# Fitting a Nanobody to the Ribosomal Silencing Factor RsfS

Let's begin with the surface that the nanobody covered. It was a stretch of beta strands, bordered by loops and a helical segment, where aromatic and aliphatic side chains lay beside acidic ones. It belonged to the ribosomal silencing factor RsfS from Bacillota.

The target sequence was: MDAGRVAQLAAQAVLEKKGIDPVILDLQGITLIADYFVIASGTSTVQVQAIAGRVEEILDAAGVELLHREGLEAARWVLLDYGAVVVHIFLEEERRFYDLERLWGDARRVAIESP

The starting nanobody was: QVQLVETGGGLVQPGGSLRLSCTASGFSFSLMAMNWVRQAPGKGLEWLSGINPLNGDTYYADSVKGRFTISRDNAKNTLYLQMNSLQPDDTAVYFCAKPAYPGFDPDEDLNGIGYWGQGTQVTVSS

Predicted starting complex, target first:
């Protein structure tokens, strides 16, 4: 599946669980870490876990293999590594602290498509 | 599937230097904070140093600040610890460590460390 579509599916899963301010960053041409970051937050550890779980459900149903998952238990920063797409689900205060959007401020923001 | 392999330990005289390496696999090394810790004989685990993967900030315990330098090479999935001015009380098994989540907060101790390598022995003896 195209990496841009994977990023869109992940962002839509975030919105389904009422994730806050999902952003897709296009990292192509900027870094070799990934093609896209999907960044969002939740208001509680329970919501962060629910958002991450929904992303996994939708991408698994679409046949997209999860390579690595980090941080699910503490749910302060959950990282879902799909290779070309990396999904970051933060608690709100952790998102502001690590500030990935500022670190990658030159990345193009991709509009999230309506379902 | 996570593997961390430390190398570079050995016997060294007081005042000497060693460079430790840790090769990593089975996780998203470039996206994760990484740490060095040690365990001296008969003692608990001591956190030494950490490095944030994204902004490259480095952090050190007071006991090693100014003597040890952490660095990483993401292209080689390798973490390094340069150790200078070694003293007998630096004798320990040294481990590289992967946290349970991507972030690092030096004020929260190493309670979130999820995986360690097998370690490499450093012995400082006259």

On the target's strands, Phe37, Trp77, Leu79 and Val86 formed a hydrophobic floor, with His68, Glu70 and Asp81 as polar neighbors. Its loops supplied Ile33 and Gly71, and its helical side offered Tyr98, Leu100 and Leu103, followed by Trp104.

The binder met the nonpolar surface with Leu31 in its first binding loop, CDR1, with Leu54 in CDR2, and with Pro102 in CDR3. Its Lys98 formed a salt bridge to the target's Glu70. These numbers run sequentially along each chain and follow no antibody scheme.

Every structure and outcome here was a computer prediction, with nothing measured at the bench. Each round applied one or more swaps to the best design so far, which I'll call the template.

## Round 1: F27Q/P102F

F27Q/P102F gave a far poorer predicted binder. In the template, Phe27 of CDR1 only grazed the target's His68 and Glu70, while Pro102 of CDR3 rested against the target's Glu70, Trp77 and Leu79.

The variant could not be placed reliably on the target, so there were no new contacts to read. Proline is compact and stiffens a loop, and phenylalanine may have spoiled that fit, but either swap could have been responsible. The starting design remained the template.

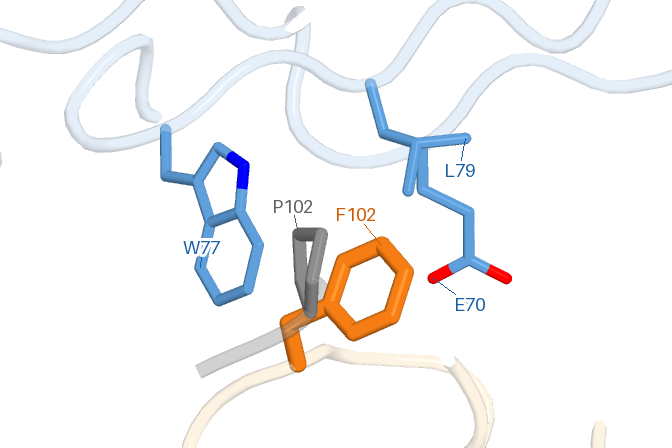
P102F is shown with the old side chain in gray, the new one in orange, and the target's Glu70, Trp77 and Leu79 in blue. The close-ups each come from a single predicted structure, whose polar contacts are dashed; a bond that most other predictions lack is treated as absent in the text.

## Round 2: S28Y/L54I

The pair S28Y/L54I was predicted to be severely damaging and was dropped. Ser28 in CDR1 had hydrogen-bonded to the target's Asp81. Tyrosine bonded instead to the backbone of the target's Ile33, and lay against that residue, Leu79, Asp81 and Val86. At binder position 54, isoleucine kept leucine's target partners, Trp77, Leu100 and Leu103.

Notice that the binder's Leu31 lost touch with the target's Val86. The tyrosine may have crowded its neighbor, although the two swaps were not separated.

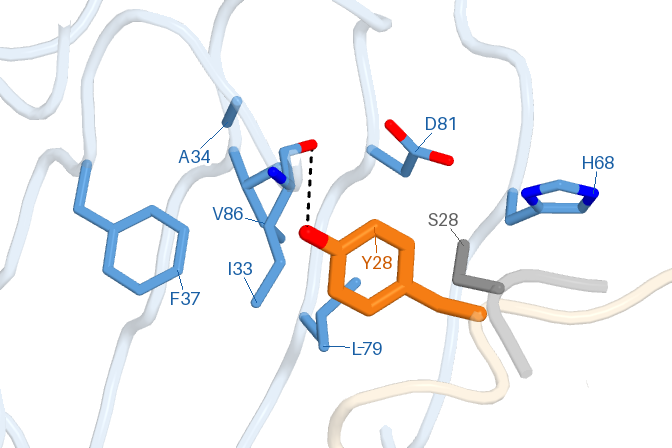
S28Y is shown among target residues including Ile33, Leu79, Asp81 and Val86.

## Round 3: L54I/F104P/N111G

L54I/F104P/N111G underperformed in silico, leaving the template unchanged. This time the binder's Ile54 touched the target's Leu103 and Trp104, giving up Trp77 and Leu100. In CDR3, Phe104 had made a backbone hydrogen bond to the target's Tyr98. Proline, which has no backbone NH, leaned on the target's Trp77 and Tyr98 without that bond.

Binder position 111 had no lasting contact before or after. The shifted CDR2 contact and the missing bond were both plausible costs.

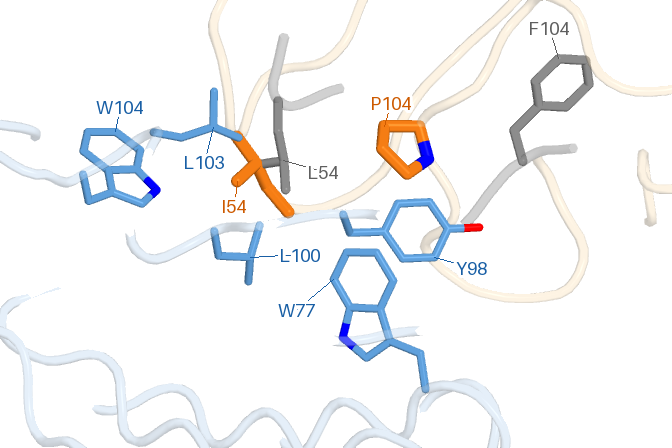
L54I/F104P is shown with the target's Trp77, Tyr98, Leu100, Leu103 and Trp104.

## Round 4: L54Y

The single swap L54Y produced a better predicted binder. Tyrosine kept leucine's contacts with the target's Trp77, Leu100 and Leu103, and also reached Phe37.

My reading is that the longer, flat side chain filled more of the hydrophobic space between the strands and the helix, where it found aromatic company. The Tyr54 design became the template.

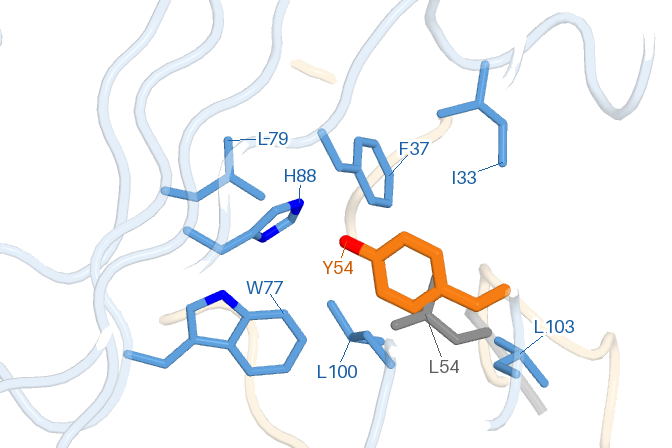
L54Y is shown among target residues including Phe37, Trp77, Leu100 and Leu103.

## Round 5: G26L/L31F/Y101L

G26L/L31F/Y101L was computed to be unfavorable. The binder's Leu31 had nestled against the target's Ile33, Leu79, Asp81 and Val86, and phenylalanine traded Asp81 for Phe37. Binder position 26 still only brushed the target's His68. In CDR3, Tyr101 had skimmed the target's Gly71, Arg76 and Trp77, whereas leucine settled on Ala74.

The CDR1 backbone gained hydrogen bonds to the target's His68 and Glu70, but CDR3 lost its contact with the target's Leu79 and its backbone bond to Tyr98. Gains in one loop may have come at the other's expense. None of these swaps was kept.

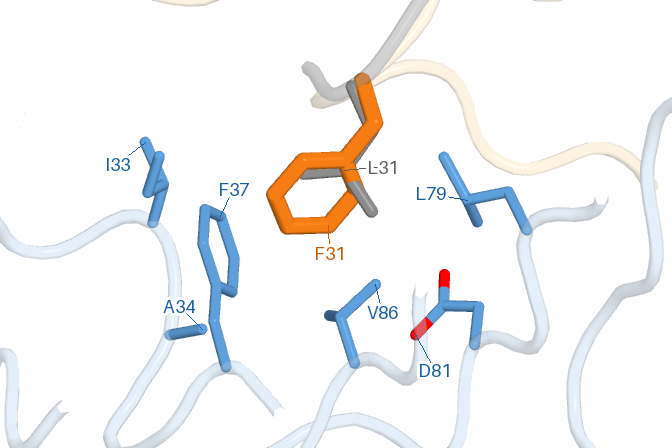
L31F is shown beside target residues including Ile33, Phe37, Leu79, Asp81 and Val86.

## Round 6: K98G

On its own, K98G was predicted to be harmful. Lys98, at the base of CDR3, had paired its positive charge with the target's Glu70, and glycine made no persistent contact.

Losing the salt bridge was the simplest explanation, though glycine may also have loosened the loop. The template kept its lysine.

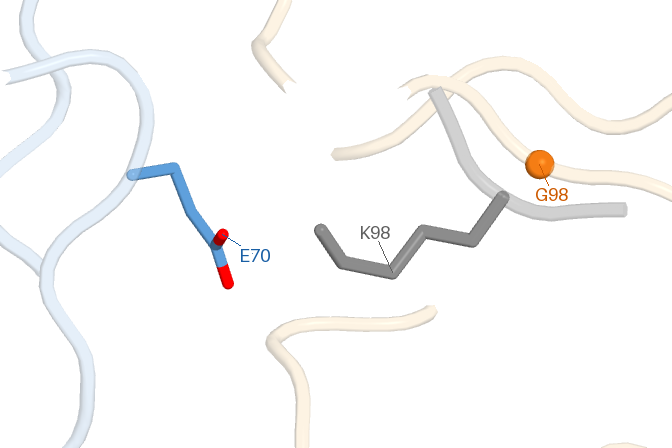
K98G is shown next to the target's Glu70.

## Round 7: G26A/A100Y/D105N

G26A/A100Y/D105N was predicted to be tolerated, coming out about level with the template. Like glycine, the binder's Ala26 hardly met the target's His68. In CDR3, Tyr100 turned a glancing approach to the target's Glu70 and Gly71 into a backbone-to-backbone hydrogen bond with Gly71. Asn105 reached the target's Phe97, where aspartate had found no regular partner.

Meanwhile, the binder's Leu31 slipped off the target's Ile33, and its Tyr54 off the target's Leu103. Gains and losses may have cancelled, and the template stayed.

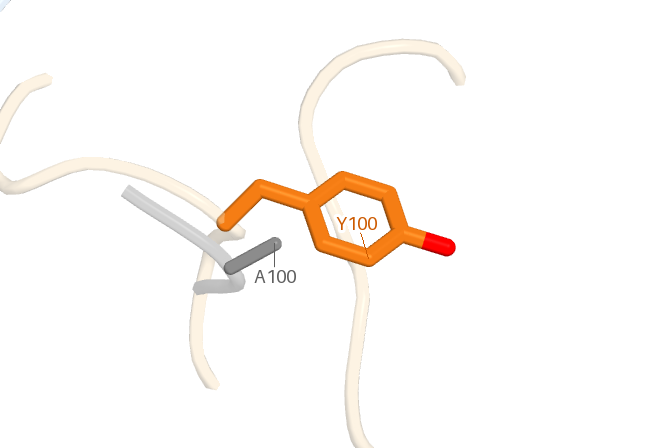
A100Y is shown alone, with no target residue near enough to be drawn.

## Round 8: Y54L/F104Y/D109T

With Y54L/F104Y/D109T, the design was a poorer predicted binder and was set aside. Back at binder position 54, leucine touched the target's Leu103 and Trp104, without tyrosine's reach to Phe37, Trp77 and Leu100. In CDR3, Tyr104 merely brushed the target's Tyr98, and the backbone bond was gone. Binder position 109 had no stable contact either way.

The result agreed with round 4 on the value of Tyr54, but the CDR3 swaps could have contributed.

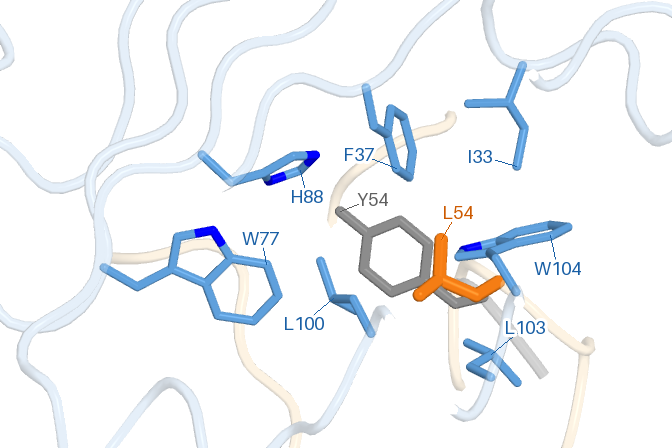
Y54L is shown among target residues including Phe37, Trp77, Leu100, Leu103 and Trp104.

## Round 9: F27N

F27N alone was computed to be highly unfavorable. The binder's Phe27 had only fleeting contact with the target's His68 and Glu70, yet with asparagine there, no dependable bound arrangement emerged.

The contacts did not explain this. Perhaps the ring supported CDR1 from within the nanobody, which would also fit round 1, where another polar amide replaced it. Phe27 stayed in the template.

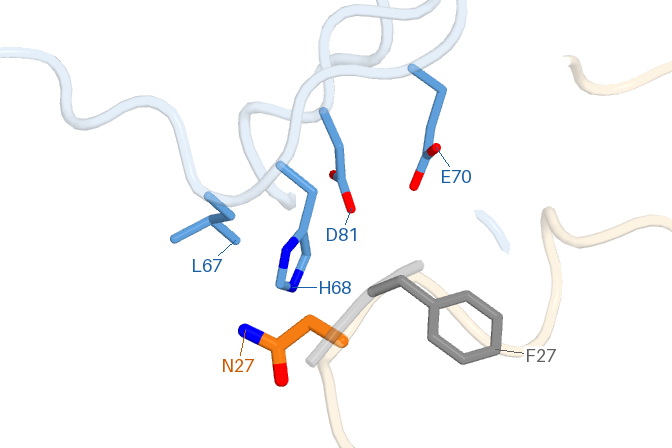
F27N is shown laid onto the template's pose, near the target's Leu67, His68, Glu70 and Asp81.

## Round 10: L31D

Next came L31D, which underperformed in silico by a wide margin. The binder's Leu31 had sat among the target's Ile33, Leu79, Val86 and Asp81, and the aspartate variant had no trustworthy placement.

Consider what that site would have asked of a carboxylate: to shed water against greasy side chains, right beside another negative charge. That mismatch probably caused the drop, and leucine was retained.

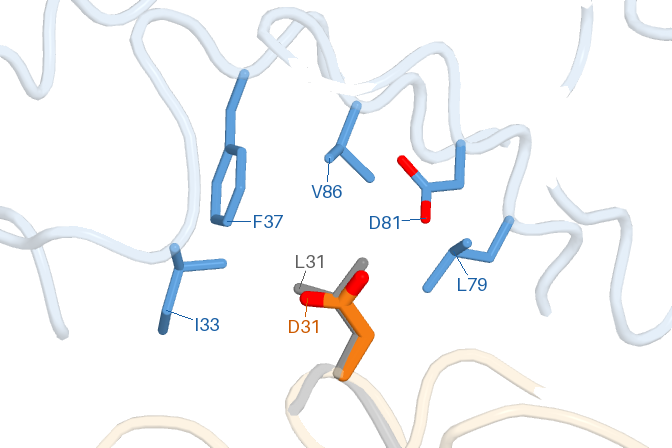
L31D is shown with the target's Ile33, Phe37, Leu79, Asp81 and Val86.

## Round 11: A100Y/P102H

The CDR3 pair A100Y/P102H was predicted to be very harmful. His102 preserved proline's contacts with the target's Glu70, Trp77 and Leu79, and added hydrogen bonds to the backbone and side chain of Trp77. The binder's Tyr100 grazed the target's Glu73 in place of Glu70 and Gly71.

You would hardly have guessed the outcome from those contacts. A100Y had been tolerated in other company in round 7, so suspicion fell on losing the proline and the loop shape it may have imposed. Neither swap went forward.

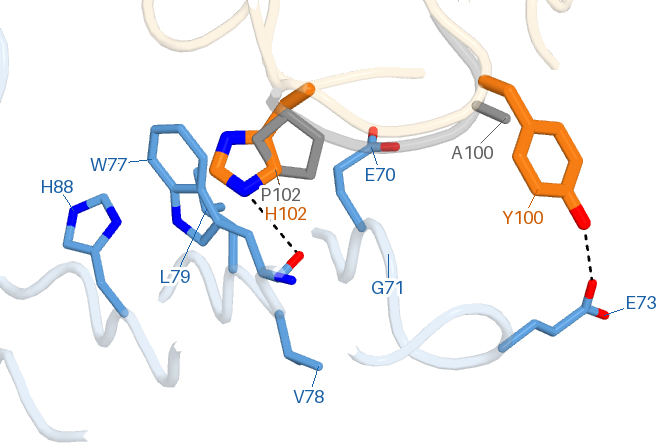
A100Y/P102H is shown with target residues including Glu70, Gly71, Glu73, Trp77 and Leu79.

## Round 12: N52F/G112D

N52F/G112D outperformed the template in silico. Neither position had held a consistent target contact before. Now Phe52 in CDR2 lay against the target's Trp77, Tyr98 and Leu100, and Asp112 in CDR3 formed a salt bridge with the target's Arg76.

The neighbors adjusted too. The binder's Tyr54 exchanged the target's Trp77 for Trp104, while its Tyr101 settled onto that Trp77. Its Ala100 gained a backbone bond to the target's Gly71, and its Leu31 let go of the target's Ile33.

Both covering hydrophobic surface and pairing charges could have helped, so neither swap earned sole credit. Both entered the template.

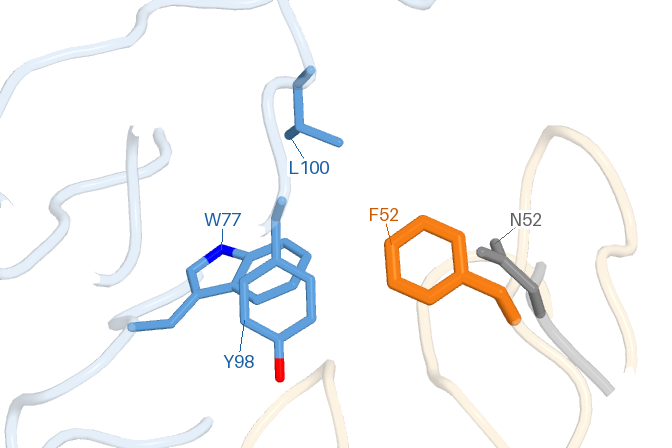
N52F is shown with the target's Trp77, Tyr98 and Leu100.

## Round 13: S28R/A100N/D109T

S28R/A100N/D109T was predicted to be advantageous and became the template. The binder's Ser28 had touched the target's His68 and hydrogen-bonded to Asp81. Arginine lay along Asp81, formed a salt bridge with it, and bonded to the backbone of the target's Ile33. Unlike the tyrosine of round 2, it offered flexibility and a complementary charge.

In CDR3, Asn100 kept alanine's backbone bond to the target's Gly71, and Thr109, like aspartate, had no lasting partner. Arg28 was therefore the likeliest contributor, though it was never tested alone.

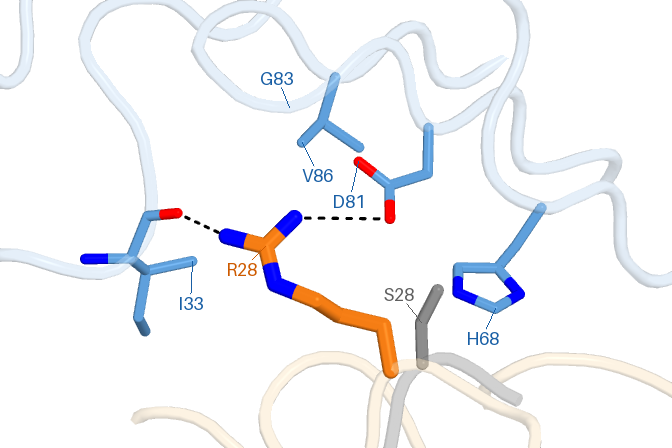
S28R is shown with the target's Ile33, His68, Asp81, Gly83 and Val86.

## Round 14: M32Y

The CDR1 swap M32Y yielded a poorer predicted binder. Methionine had rested on the target's Glu70, and tyrosine extended that contact to Leu79. The binder's Pro53 and Pro106 also picked up the target's Trp77 and Phe97, respectively.

However, the binder's Leu31 lost the target's Asp81 and Val86, and its Asn55 lost the target's Leu103. The bulky ring may have nudged well-seated neighbors out of place. Met32 remained.

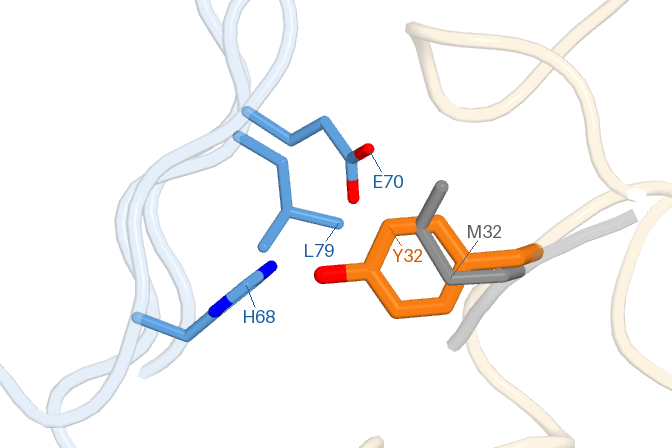
M32Y is shown with the target's His68, Glu70 and Leu79.

## Round 15: N100A

The reversal N100A was predicted to be harmless, with essentially no change. With either residue, this CDR3 position made the same backbone-to-backbone hydrogen bond with the target's Gly71.

Such a bond needs no particular side chain, which suggested that asparagine had added little in round 13. With nothing gained, the template kept Asn100.

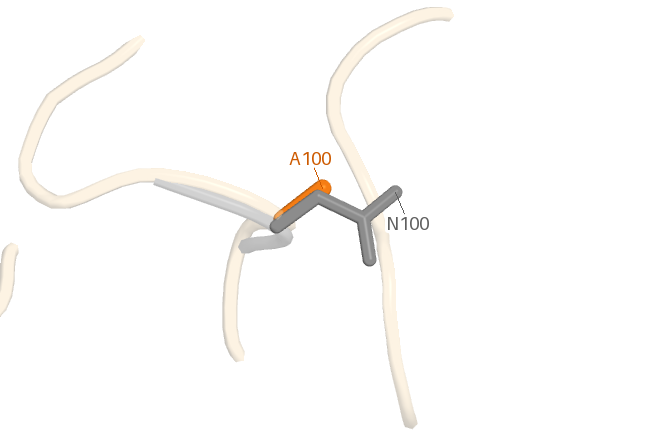
N100A is shown by itself, as no target residue lay close enough to be drawn.

## What this target wanted

The best design was the template from round 13, carrying S28R/N52F/L54Y/A100N/D109T/G112D. It was a far better predicted binder than the start, and its interface was modelled with confidence.

Its sequence was: QVQLVETGGGLVQPGGSLRLSCTASGFRFSLMAMNWVRQAPGKGLEWLSGIFPYNGDTYYADSVKGRFTISRDNAKNTLYLQMNSLQPDDTAVYFCAKPNYPGFDPDETLNDIGYWGQGTQVTVSS

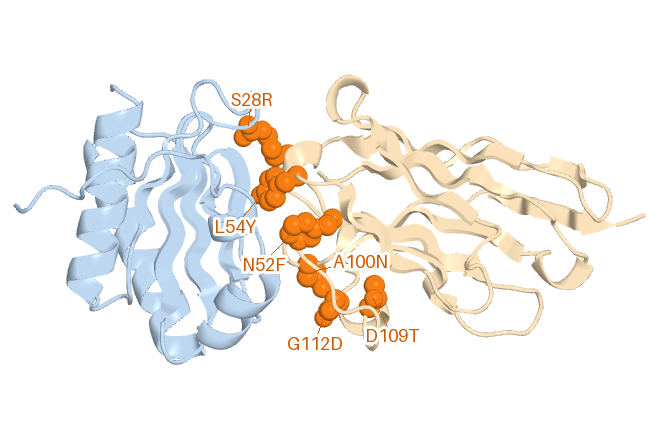
The whole final complex is shown with the target in pale blue, the binder in pale orange, and the side chains that differ from the start as orange spheres.

So what did the predictions favor? In CDR2, they favored aromatic rings. Tyr54, the only gain traced to a single swap, ended up against the target's Ile33, Phe37, Leu100, Leu103 and Trp104. Phe52 covered the target's Trp77, Tyr98 and Leu100.

Opposite the target's acids, they favored positive charge, with the binder's Lys98 facing Glu70 and, less certainly, its Arg28 facing Asp81. The case for the binder's Asp112 was weaker, since its salt bridge was not among the final contacts.

Over the strands, they favored keeping the binder's nonpolar Leu31, Met32 and Pro102, along with Phe27 as a possible support for CDR1. The binder's Tyr101 met the target's Trp77 and Tyr98, and its Phe104 bonded to that tyrosine through the backbone. Binder position 100 accepted alanine or asparagine equally.

The predictions argued against an acid at binder position 31, a polar amide at 27, tyrosine at 32 and stripping the lysine from 98. On evidence from combined swaps only, they also discouraged tyrosine at 28 and replacing Pro102 or Phe104. Extra contacts alone were a poor guide: the favored designs added aromatic and charged partners while leaving the binder's Phe27, Leu31, Lys98 and Pro102 in place.